# Editing an antibody Fv against Cas1

The binder covered a patch of the bacterial CRISPR-associated endonuclease Cas1 where short strands and a leucine-bearing turn lay beside helices carrying acidic residues. All structures and binding effects here were predicted by a model, and none was measured experimentally.

Target: MIKRIVEVSQAGTFLSVKLGQLVVRRDGQAVGQVPCEDIGVLLVDHTGVTYTHSVLTTLLEHGAAVVICNGQHHPAGMLMPMEGNSVQT

Starting Fv: VH: QVQLQESGPGLVKPSQTLSLTCTVSGYSITSRSAWNWIRQHPGKGLEWIGYISYSGRTRYNPSLKSRVTISRDTSKNQFSLKLSSVTAADTAVYYCARAEGLTIYWGQGTLVTVSS VL: DVVMTQSPLSLPVTLGQPASISCRSSQSLSGSDAGYSLEWFQQRPGQSPRLLIYGVSNRASGVPDRFSGSGSGTDFTLKISRVEAEDVGVYYCYQNAYSPETFGQGTKLEIK

The predicted pose of the binder on its target:
């Protein structure tokens, strides 16, 4: 299975997890969802994007990375899983 | 259109394994979703147990992780819950569920009583 | 785990009167003004729970405007401006700001 890079780059975007789905809200409205399993990298490329702690822990526990970009759209840092990835096939 | 239906024994003796199956119709369990178990204790709130993803990966509530196994049978379009070493504290209505956006699609729920 | 504590657990209400249900979280659910991960579910007798309020104060589709939510930080409230017979059931608060997702104990609303 090919993991996706999910880029979130619009102000007013709020991310949360509900029952295994990353829920994308913009300006209070749910505008989409992505199964957390699909995500290999969450790229946060706008300082106006917010997210819950659960987004971070859920993605990291799925073996995903989270990349935070600065105001010039360059990667400023990355969150990586503390435990090594294991394949559960 | 999508329907989830729980099935399994309504009475389980202490120390045994609780085993439930969710049959899904109108939607394939291999389609892009996560397939969840949630339980409702008498006089207490709802508790998320865990899920199995459309590709078969699992995630469990840490408080139950040592006793829980969620599995699936894609040929029957079913996913199942096993909870080992049950006690009276595991008496609850058990639901299977999936999320789509903000909406949760719930099964009807099945009461499982743990009693000698 | 984040503990969600509801008050009251049983709420007898006269038809047509207002009702108020309180929910307190053991950790703050607000990290920014952009979003709160506090929701309310309604479970009518014999039915599965359904989403009533999301993001503290936004009514889900099809939810009558007599339902409203408010709160911040650790303290949240669901209000029904005039209770109707169809409002009988159990109401749960829910958070998905922290893993695992957790629910309150429920508040049983009854017509007295």
């Amino acid at each position: 299975m090919i993991k996706r890079i999910v880029e979130v780059s619009q102000a007013g975007t709020f991310l949360s997890v509900k029952l295994g789905q990353l829920v994308v809200r913009r300006d209070g409205q749910a505008v989409g969802q992505v199964p957390c399993e699909d995500i290999g990298v969450l790229l946060v490329d706008h300082t106006g994007v917010t997210y819950t702690h659960s987004v971070l822990t859920t993605l990291l526990e799925h073996g995903a990375a989270v990349v935070i970009c600065n105001g010039q759209h360059h990667p400023a840092g990355m969150l990586m899983p503390m435990e090594g990835n294991s394949v559960q096939t | 259109q999508v329907q989830l239906q729980e099935s399994g024994p309504g009475l389980v003796k202490p120390s045994q394994t609780l085993s439930l199956t969710c049959t899904v119709s109108g939607y394939s369990i291999t389609s892009r979703s996560a397939w969840n178990w949630i339980r409702q204790h008498p006089g207490k709130g709802l508790e998320w147990i865990g899920y199995i993803s459309y590709s078969g990966r699992t995630r469990y509530n840490p408080s139950l992780k040592s006793r829980v196994t969620i599995s699936r049978d894609t040929s029957k379009n079913q996913f199942s819950l096993k909870l080992s070493s049950v006690t009276a504290a595991d008496t609850a209505v058990y639901y299977c569920a999936r999320a789509e956006g903000l909406t949760i699609y719930w099964g009807q729920g099945t009461l499982v009583t743990v009693s000698s | 785990d984040v503990v969600m504590t509801q008050s009251p657990l049983s709420l007898p209400v006269t038809l047509g009167q207002p009702a108020s249900i309180s929910c307190r979280s053991s950790q703050s659910l607000s990290g920014s003004d952009a979003g709160y991960s506090l929701e309310w579910f309604q479970q009518r007798p014999g039915q599965s729970p359904r989403l009533l309020i999301y993001g503290v104060s936004n009514r889900a589709s099809g939810v009558p405007d007599r339902f409203s939510g408010s709160g911040s930080g650790t303290d949240f409230t669901l209000k029904i401006s005039r209770v109707e017979a169809e409002d009988v059931g159990v109401y749960y608060c829910y958070q998905n700001a922290y893993s695992p997702e957790t629910f309150g104990q429920g508040t049983k609303l009854e017509i007295k």

With each chain numbered sequentially, target L19 sat against heavy-chain N36, I38, A99 and I104, while target K18 paired with light-chain E39. The first two heavy-chain CDR loops faced target E37 and D38.

## The central turn and its flanks

Trial 1 combined heavy-chain T58→P and G101→E with light-chain Y36→H and Y98→L, and computed binding went down sharply. Heavy-chain G101 had hydrogen-bonded to target Q33 through its backbone, and light-chain Y98 had rested against target H53. The variant could not be placed reliably, leaving the cause unclear.

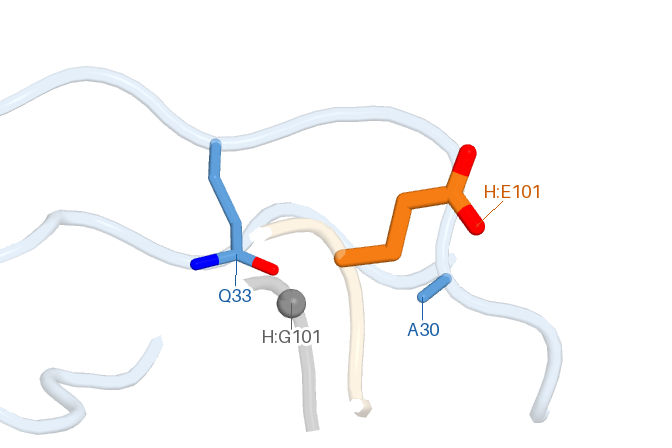
Heavy-chain G101→E near target A30 and Q33, with the old residue gray, the new orange and the target blue. Each close-up shows one of several predicted models, with close polar atoms joined by dashes; the text goes by what most predictions agree on, which may be fewer bonds.

In trial 2, heavy-chain A34→V, R59→K and A99→P plus light-chain D33→G had a positive predicted effect, and this variant became the parent sequence. Heavy-chain V34 packed against target G20, Q21 and P35, whereas alanine had only grazed the surface. Heavy-chain P99 kept target K18 and L19 and added Q21. Heavy-chain K59 retained the salt bridge to target E61 but lost T58, and light-chain G33 made little contact. Better filling around the turn plausibly helped, though no edit was isolated.

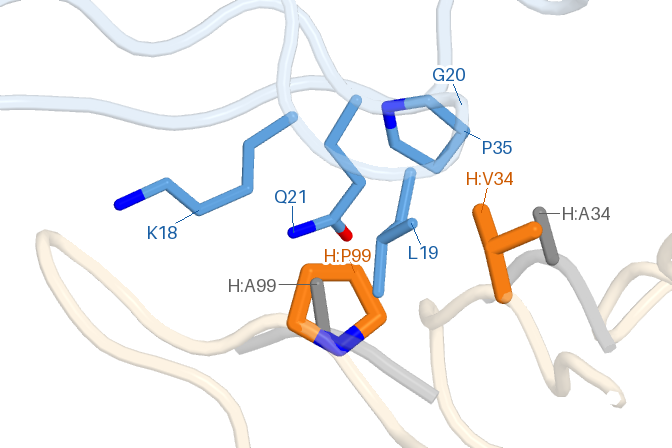
Heavy-chain A99→P and A34→V beside target K18, L19, G20, Q21 and P35.

Trial 3 introduced heavy-chain R32→H, R57→E, K59→L and E100→T, and computed binding went down. Salt bridges to target D38 and E61 disappeared, as did a hydrogen bond to target Q33, although heavy-chain H32 hydrogen-bonded to target D38. Heavy-chain E57 bonded to target H62 but put negative charge beside target E37, probably an unfavorable pairing.

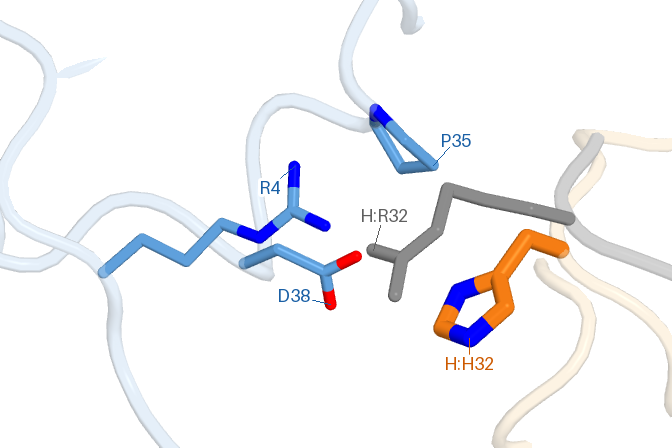
Heavy-chain R32→H near target R4, P35 and D38.

## The light-chain edge and the acidic patch

For trial 4, light-chain A34→G, Y36→K, S37→A and Y98→F sent computed binding up and were carried forward. Light-chain K36 reached target F14 and made a backbone hydrogen bond to target R25, where tyrosine had held no steady contact. Light-chain G34 gave up target T50, light-chain A37 stayed peripheral, and light-chain F98 kept target H53. Light-chain G33 gained a backbone bond with target Y51, suggesting that the loop had settled differently.

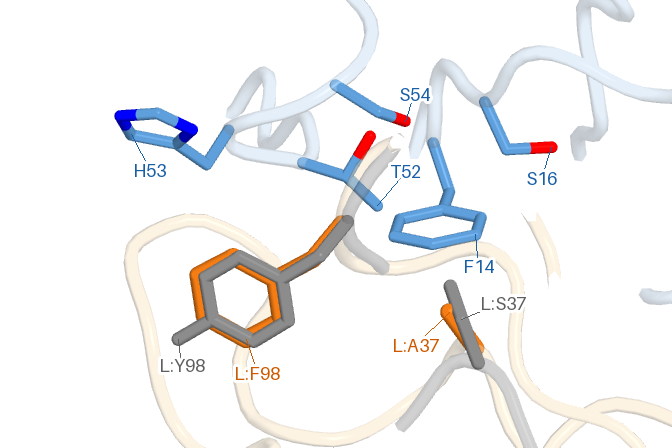
Light-chain Y98→F and S37→A with target F14, T52 and H53.

Trial 5 made heavy-chain S33→A, S53→T and P99→V with light-chain G33→F; the predicted effect was strongly negative. Both serine replacements preserved their contacts. Heavy-chain V99 packed much as proline had, but its backbone bond moved from target Q21 to Q33, which heavy-chain E100 released. Light-chain F33 touched target T50 and lost the bond with target Y51, perhaps because that geometry needed glycine.

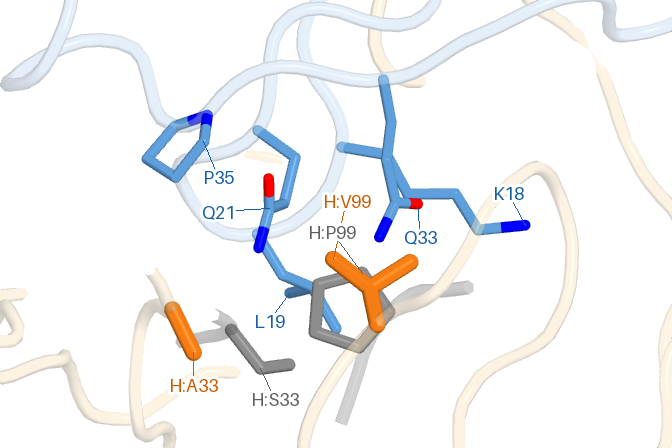
Heavy-chain P99→V and S33→A near target K18, L19, Q21, Q33 and P35.

With heavy-chain S53→N, Y54→F and P99→E and light-chain A97→T in trial 6, computed binding went far down. No dependable pose emerged. Possible causes included removing the tyrosine hydroxyl that could bond to target D38 and burying a charge beside target L19.

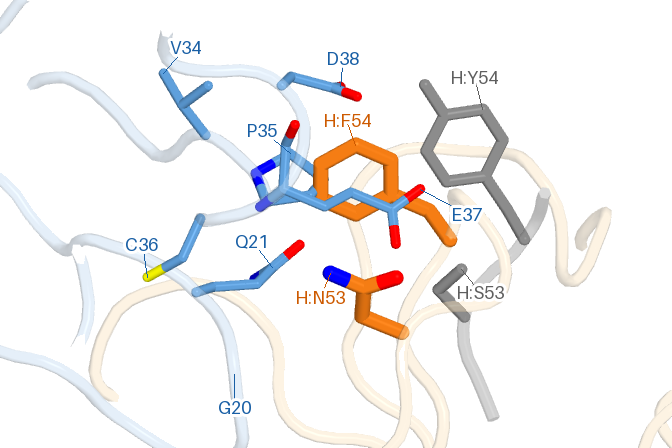
Heavy-chain Y54→F and S53→N, overlaid on the parent pose near target P35, E37 and D38.

## The strand face and its neighbors

Trial 7 tested heavy-chain S53→R and I104→L with light-chain Y54→L, giving a large negative predicted effect. The arginine turned serine's hydrogen bond to target E37 into a salt bridge and reached target H62. However, heavy-chain L104 lost target K18, light-chain L54 lost target G28, and heavy-chain N36 and I38 lost interactions with target L19. Loosening the center may have outweighed the new charge pair.

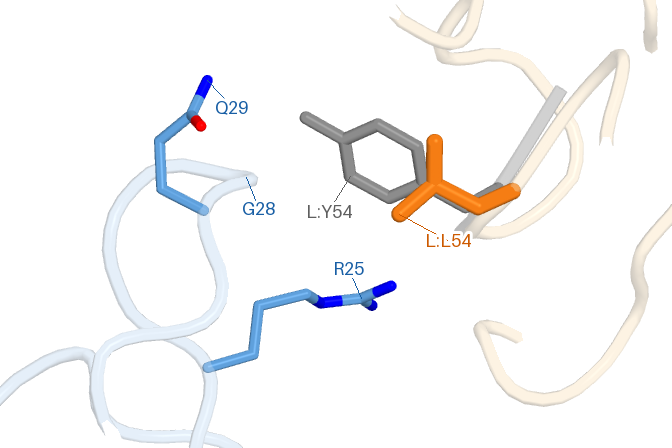
Light-chain Y54→L beside target R25, G28 and Q29.

Heavy-chain L102→Q and light-chain G33→N, E39→Y and S99→Y, in trial 8, drove computed binding steeply down. The Fv adopted a different pose near the target's N-terminus. Gone were the light-chain salt bridge to target K18 and the leucine's packing on target R25, Q29 and A30, either of which might have anchored the earlier arrangement.

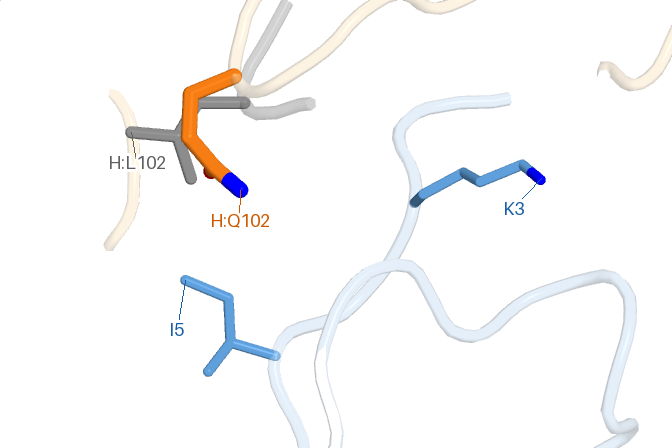
Heavy-chain L102→Q near target K3 and I5, with the parent binder overlaid on the new pose.

Trial 9 brought heavy-chain S31→G and T103→D with light-chain F98→Y. Computed binding went up, and these edits entered the parent sequence. Their contacts did not explain why: heavy-chain position 31 stayed clear, position 103 still only brushed target K18, and either ring packed on target H53. Elsewhere, light-chain Y94 gained packing on target K18, while light-chain Y54 lost a hydrogen bond. The aspartate may have attracted the lysine from a distance.

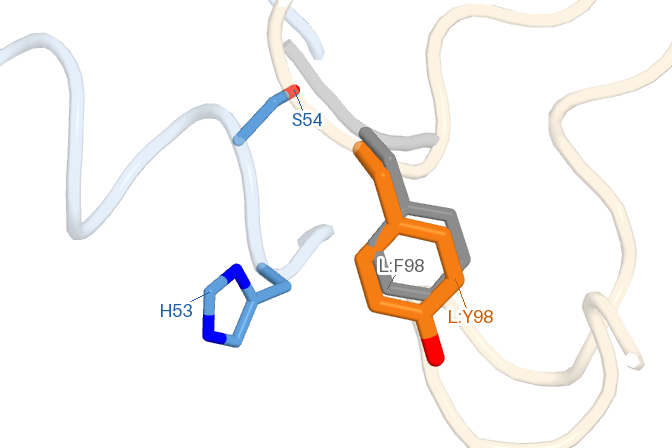
Light-chain F98→Y beside target H53 and S54.

In trial 10, heavy-chain S55→N, A97→Y and L102→Y accompanied light-chain E101→I, and the predicted effect was very negative. The pose was too uncertain to interpret. Light-chain E101 had hydrogen-bonded to the backbone of target L19, which an isoleucine side chain could not do, and heavy-chain Y97 might have crowded that same leucine.

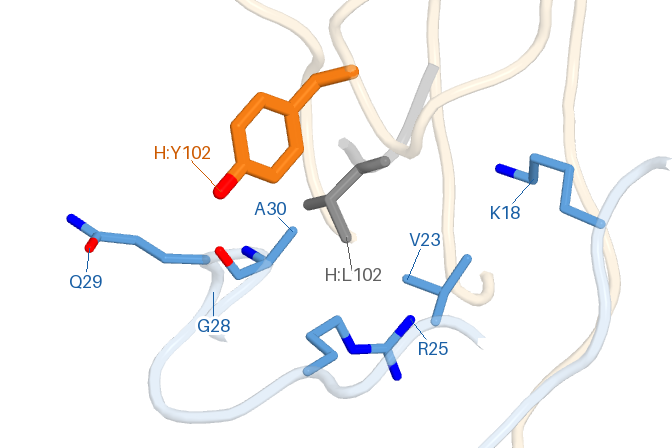
Heavy-chain L102→Y, overlaid on the parent pose near target K18, R25, Q29 and A30.

Trial 11 paired heavy-chain R32→W, S55→R and L102→W with light-chain S32→K, and computed binding went down substantially. Heavy-chain W32 added packing but surrendered the salt bridge to target D38, which heavy-chain R55 took up. Heavy-chain W102 lost target R25, and the light-chain loop lost bonds to the backbones of target Y51 and H53. The added bulk apparently did not compensate.

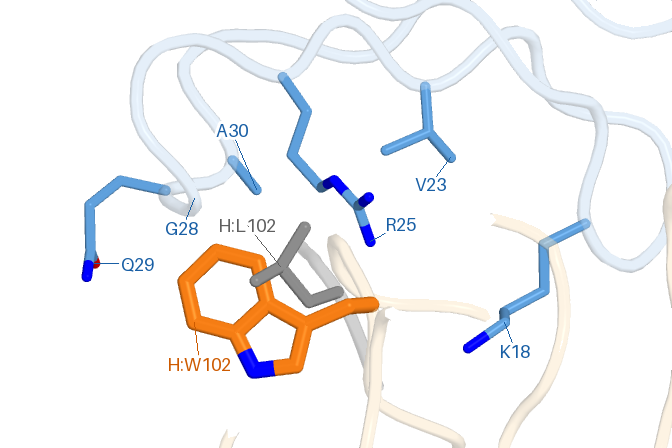
Heavy-chain L102→W among target K18, R25, Q29 and A30.

Heavy-chain R32→Y and G101→P with light-chain Y98→D made up trial 12, whose predicted effect was strongly negative. Both heavy-chain replacements gained packing, but the salt bridge to target D38 became a hydrogen bond. Heavy-chain E100 and L102 lost their bonds to target Q33 and K18, possibly because proline reshaped the loop. Light-chain D98 no longer packed on target H53.

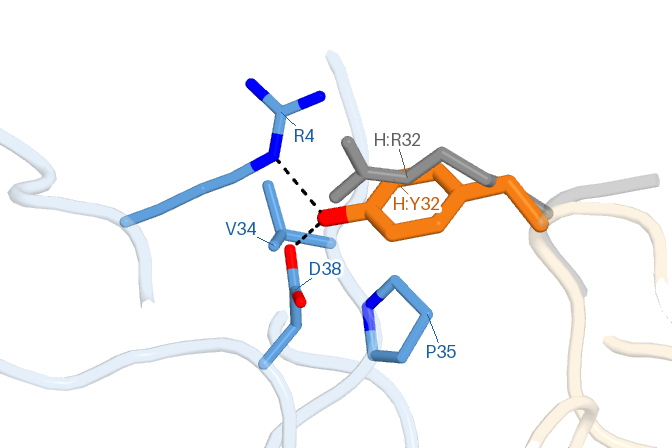
Heavy-chain R32→Y with target R4, V34, P35 and D38.

## The rim and the helix contacts

Trial 13 applied heavy-chain D103→T and light-chain G33→S, G34→A and K36→R, and computed binding went down. Light-chain S33 lost glycine's backbone bond with target Y51, and light-chain Y94 came away from target K18. The other edited positions made marginal contact at most, so reduced loop flexibility or the missing negative charge may have contributed.

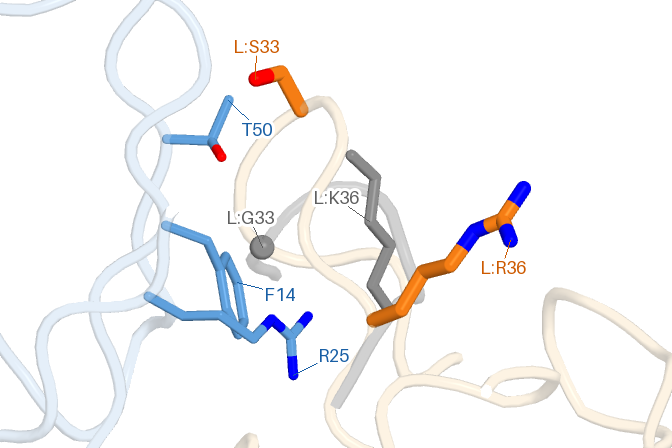
Light-chain G33→S and K36→R near target F14, R25 and T50, with the parent binder overlaid on the new pose.

In trial 14, heavy-chain R57→H and light-chain G33→Y, Y54→S and Y98→H had a negative predicted effect. Heavy-chain H57 removed a like-charge approach to target K3 and shifted from target E37 to H62. Light-chain Y33 exchanged its backbone bond for packing, light-chain S54 exchanged packing for a hydrogen bond to target R25, and light-chain H98 lost target H53. Together these seemed poor trades.

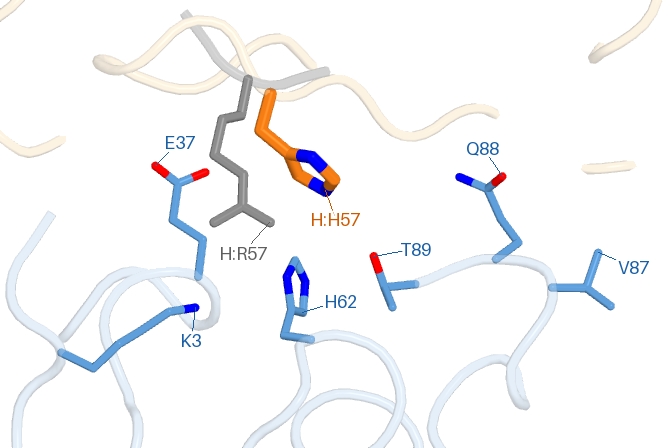
Heavy-chain R57→H near target K3, E37 and H62.

Trial 15 joined heavy-chain Y51→W to light-chain G55→V and Y94→L, and computed binding went a long way down. Tryptophan touched target H62 without tyrosine's hydrogen bond, and valine added packing on target F14 and R25. Light-chain L94 lost target K18 and heavy-chain I38 lost target L19, again suggesting a loosened center.

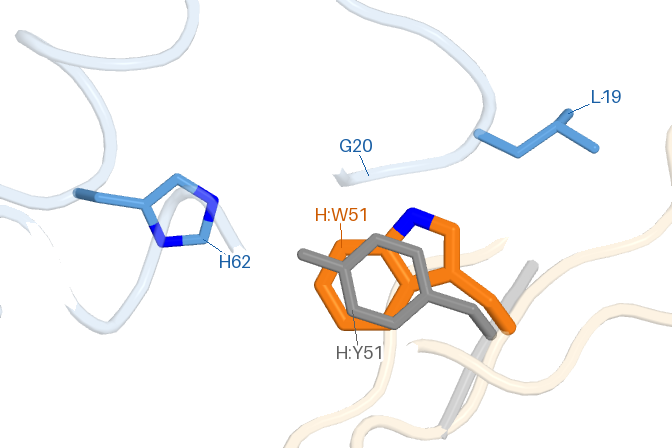
Heavy-chain Y51→W beside target L19, G20 and H62.

## The whole interface

The best design came from trial 9 and included the edits of trials 2 and 4, with light-chain Y98 restored. Its interface was confidently modelled, and its computed binding was far above that of the start.

Final Fv: VH: QVQLQESGPGLVKPSQTLSLTCTVSGYSITGRSVWNWIRQHPGKGLEWIGYISYSGRTKYNPSLKSRVTISRDTSKNQFSLKLSSVTAADTAVYYCARPEGLDIYWGQGTLVTVSS VL: DVVMTQSPLSLPVTLGQPASISCRSSQSLSGSGGGKALEWFQQRPGQSPRLLIYGVSNRASGVPDRFSGSGSGTDFTLKISRVEAEDVGVYYCYQNAYSPETFGQGTKLEIK

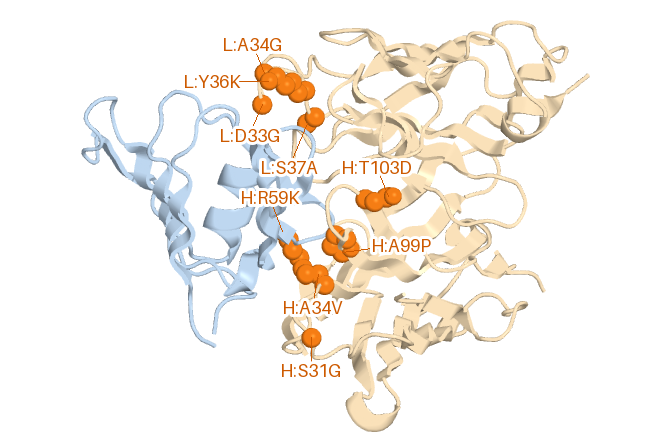
The final complex, with the target pale blue, the binder pale orange and side chains differing from the start as orange spheres.

Because edits came in groups, individual preferences remained inferences. The predictions favored enclosing the target's K18–Q21 turn with compact hydrophobic residues (heavy-chain V34, I38, P99 and I104), bonding its backbone through heavy-chain N36 and light-chain E101, and meeting its lysine with acidic light-chain E39 and aromatic Y94.

Around that center, they favored positive charge at heavy-chain 32 and 59 for target D38 and E61, hydroxyls at heavy-chain 51 and 53–55, and leucine at heavy-chain 102. They also favored glycine at heavy-chain 101 and light-chain 33, and tyrosine or phenylalanine at light-chain 98. They argued against replacing those glycines, placing an acid beside target E37, or adding bulky peripheral contacts at the expense of target K18 and L19.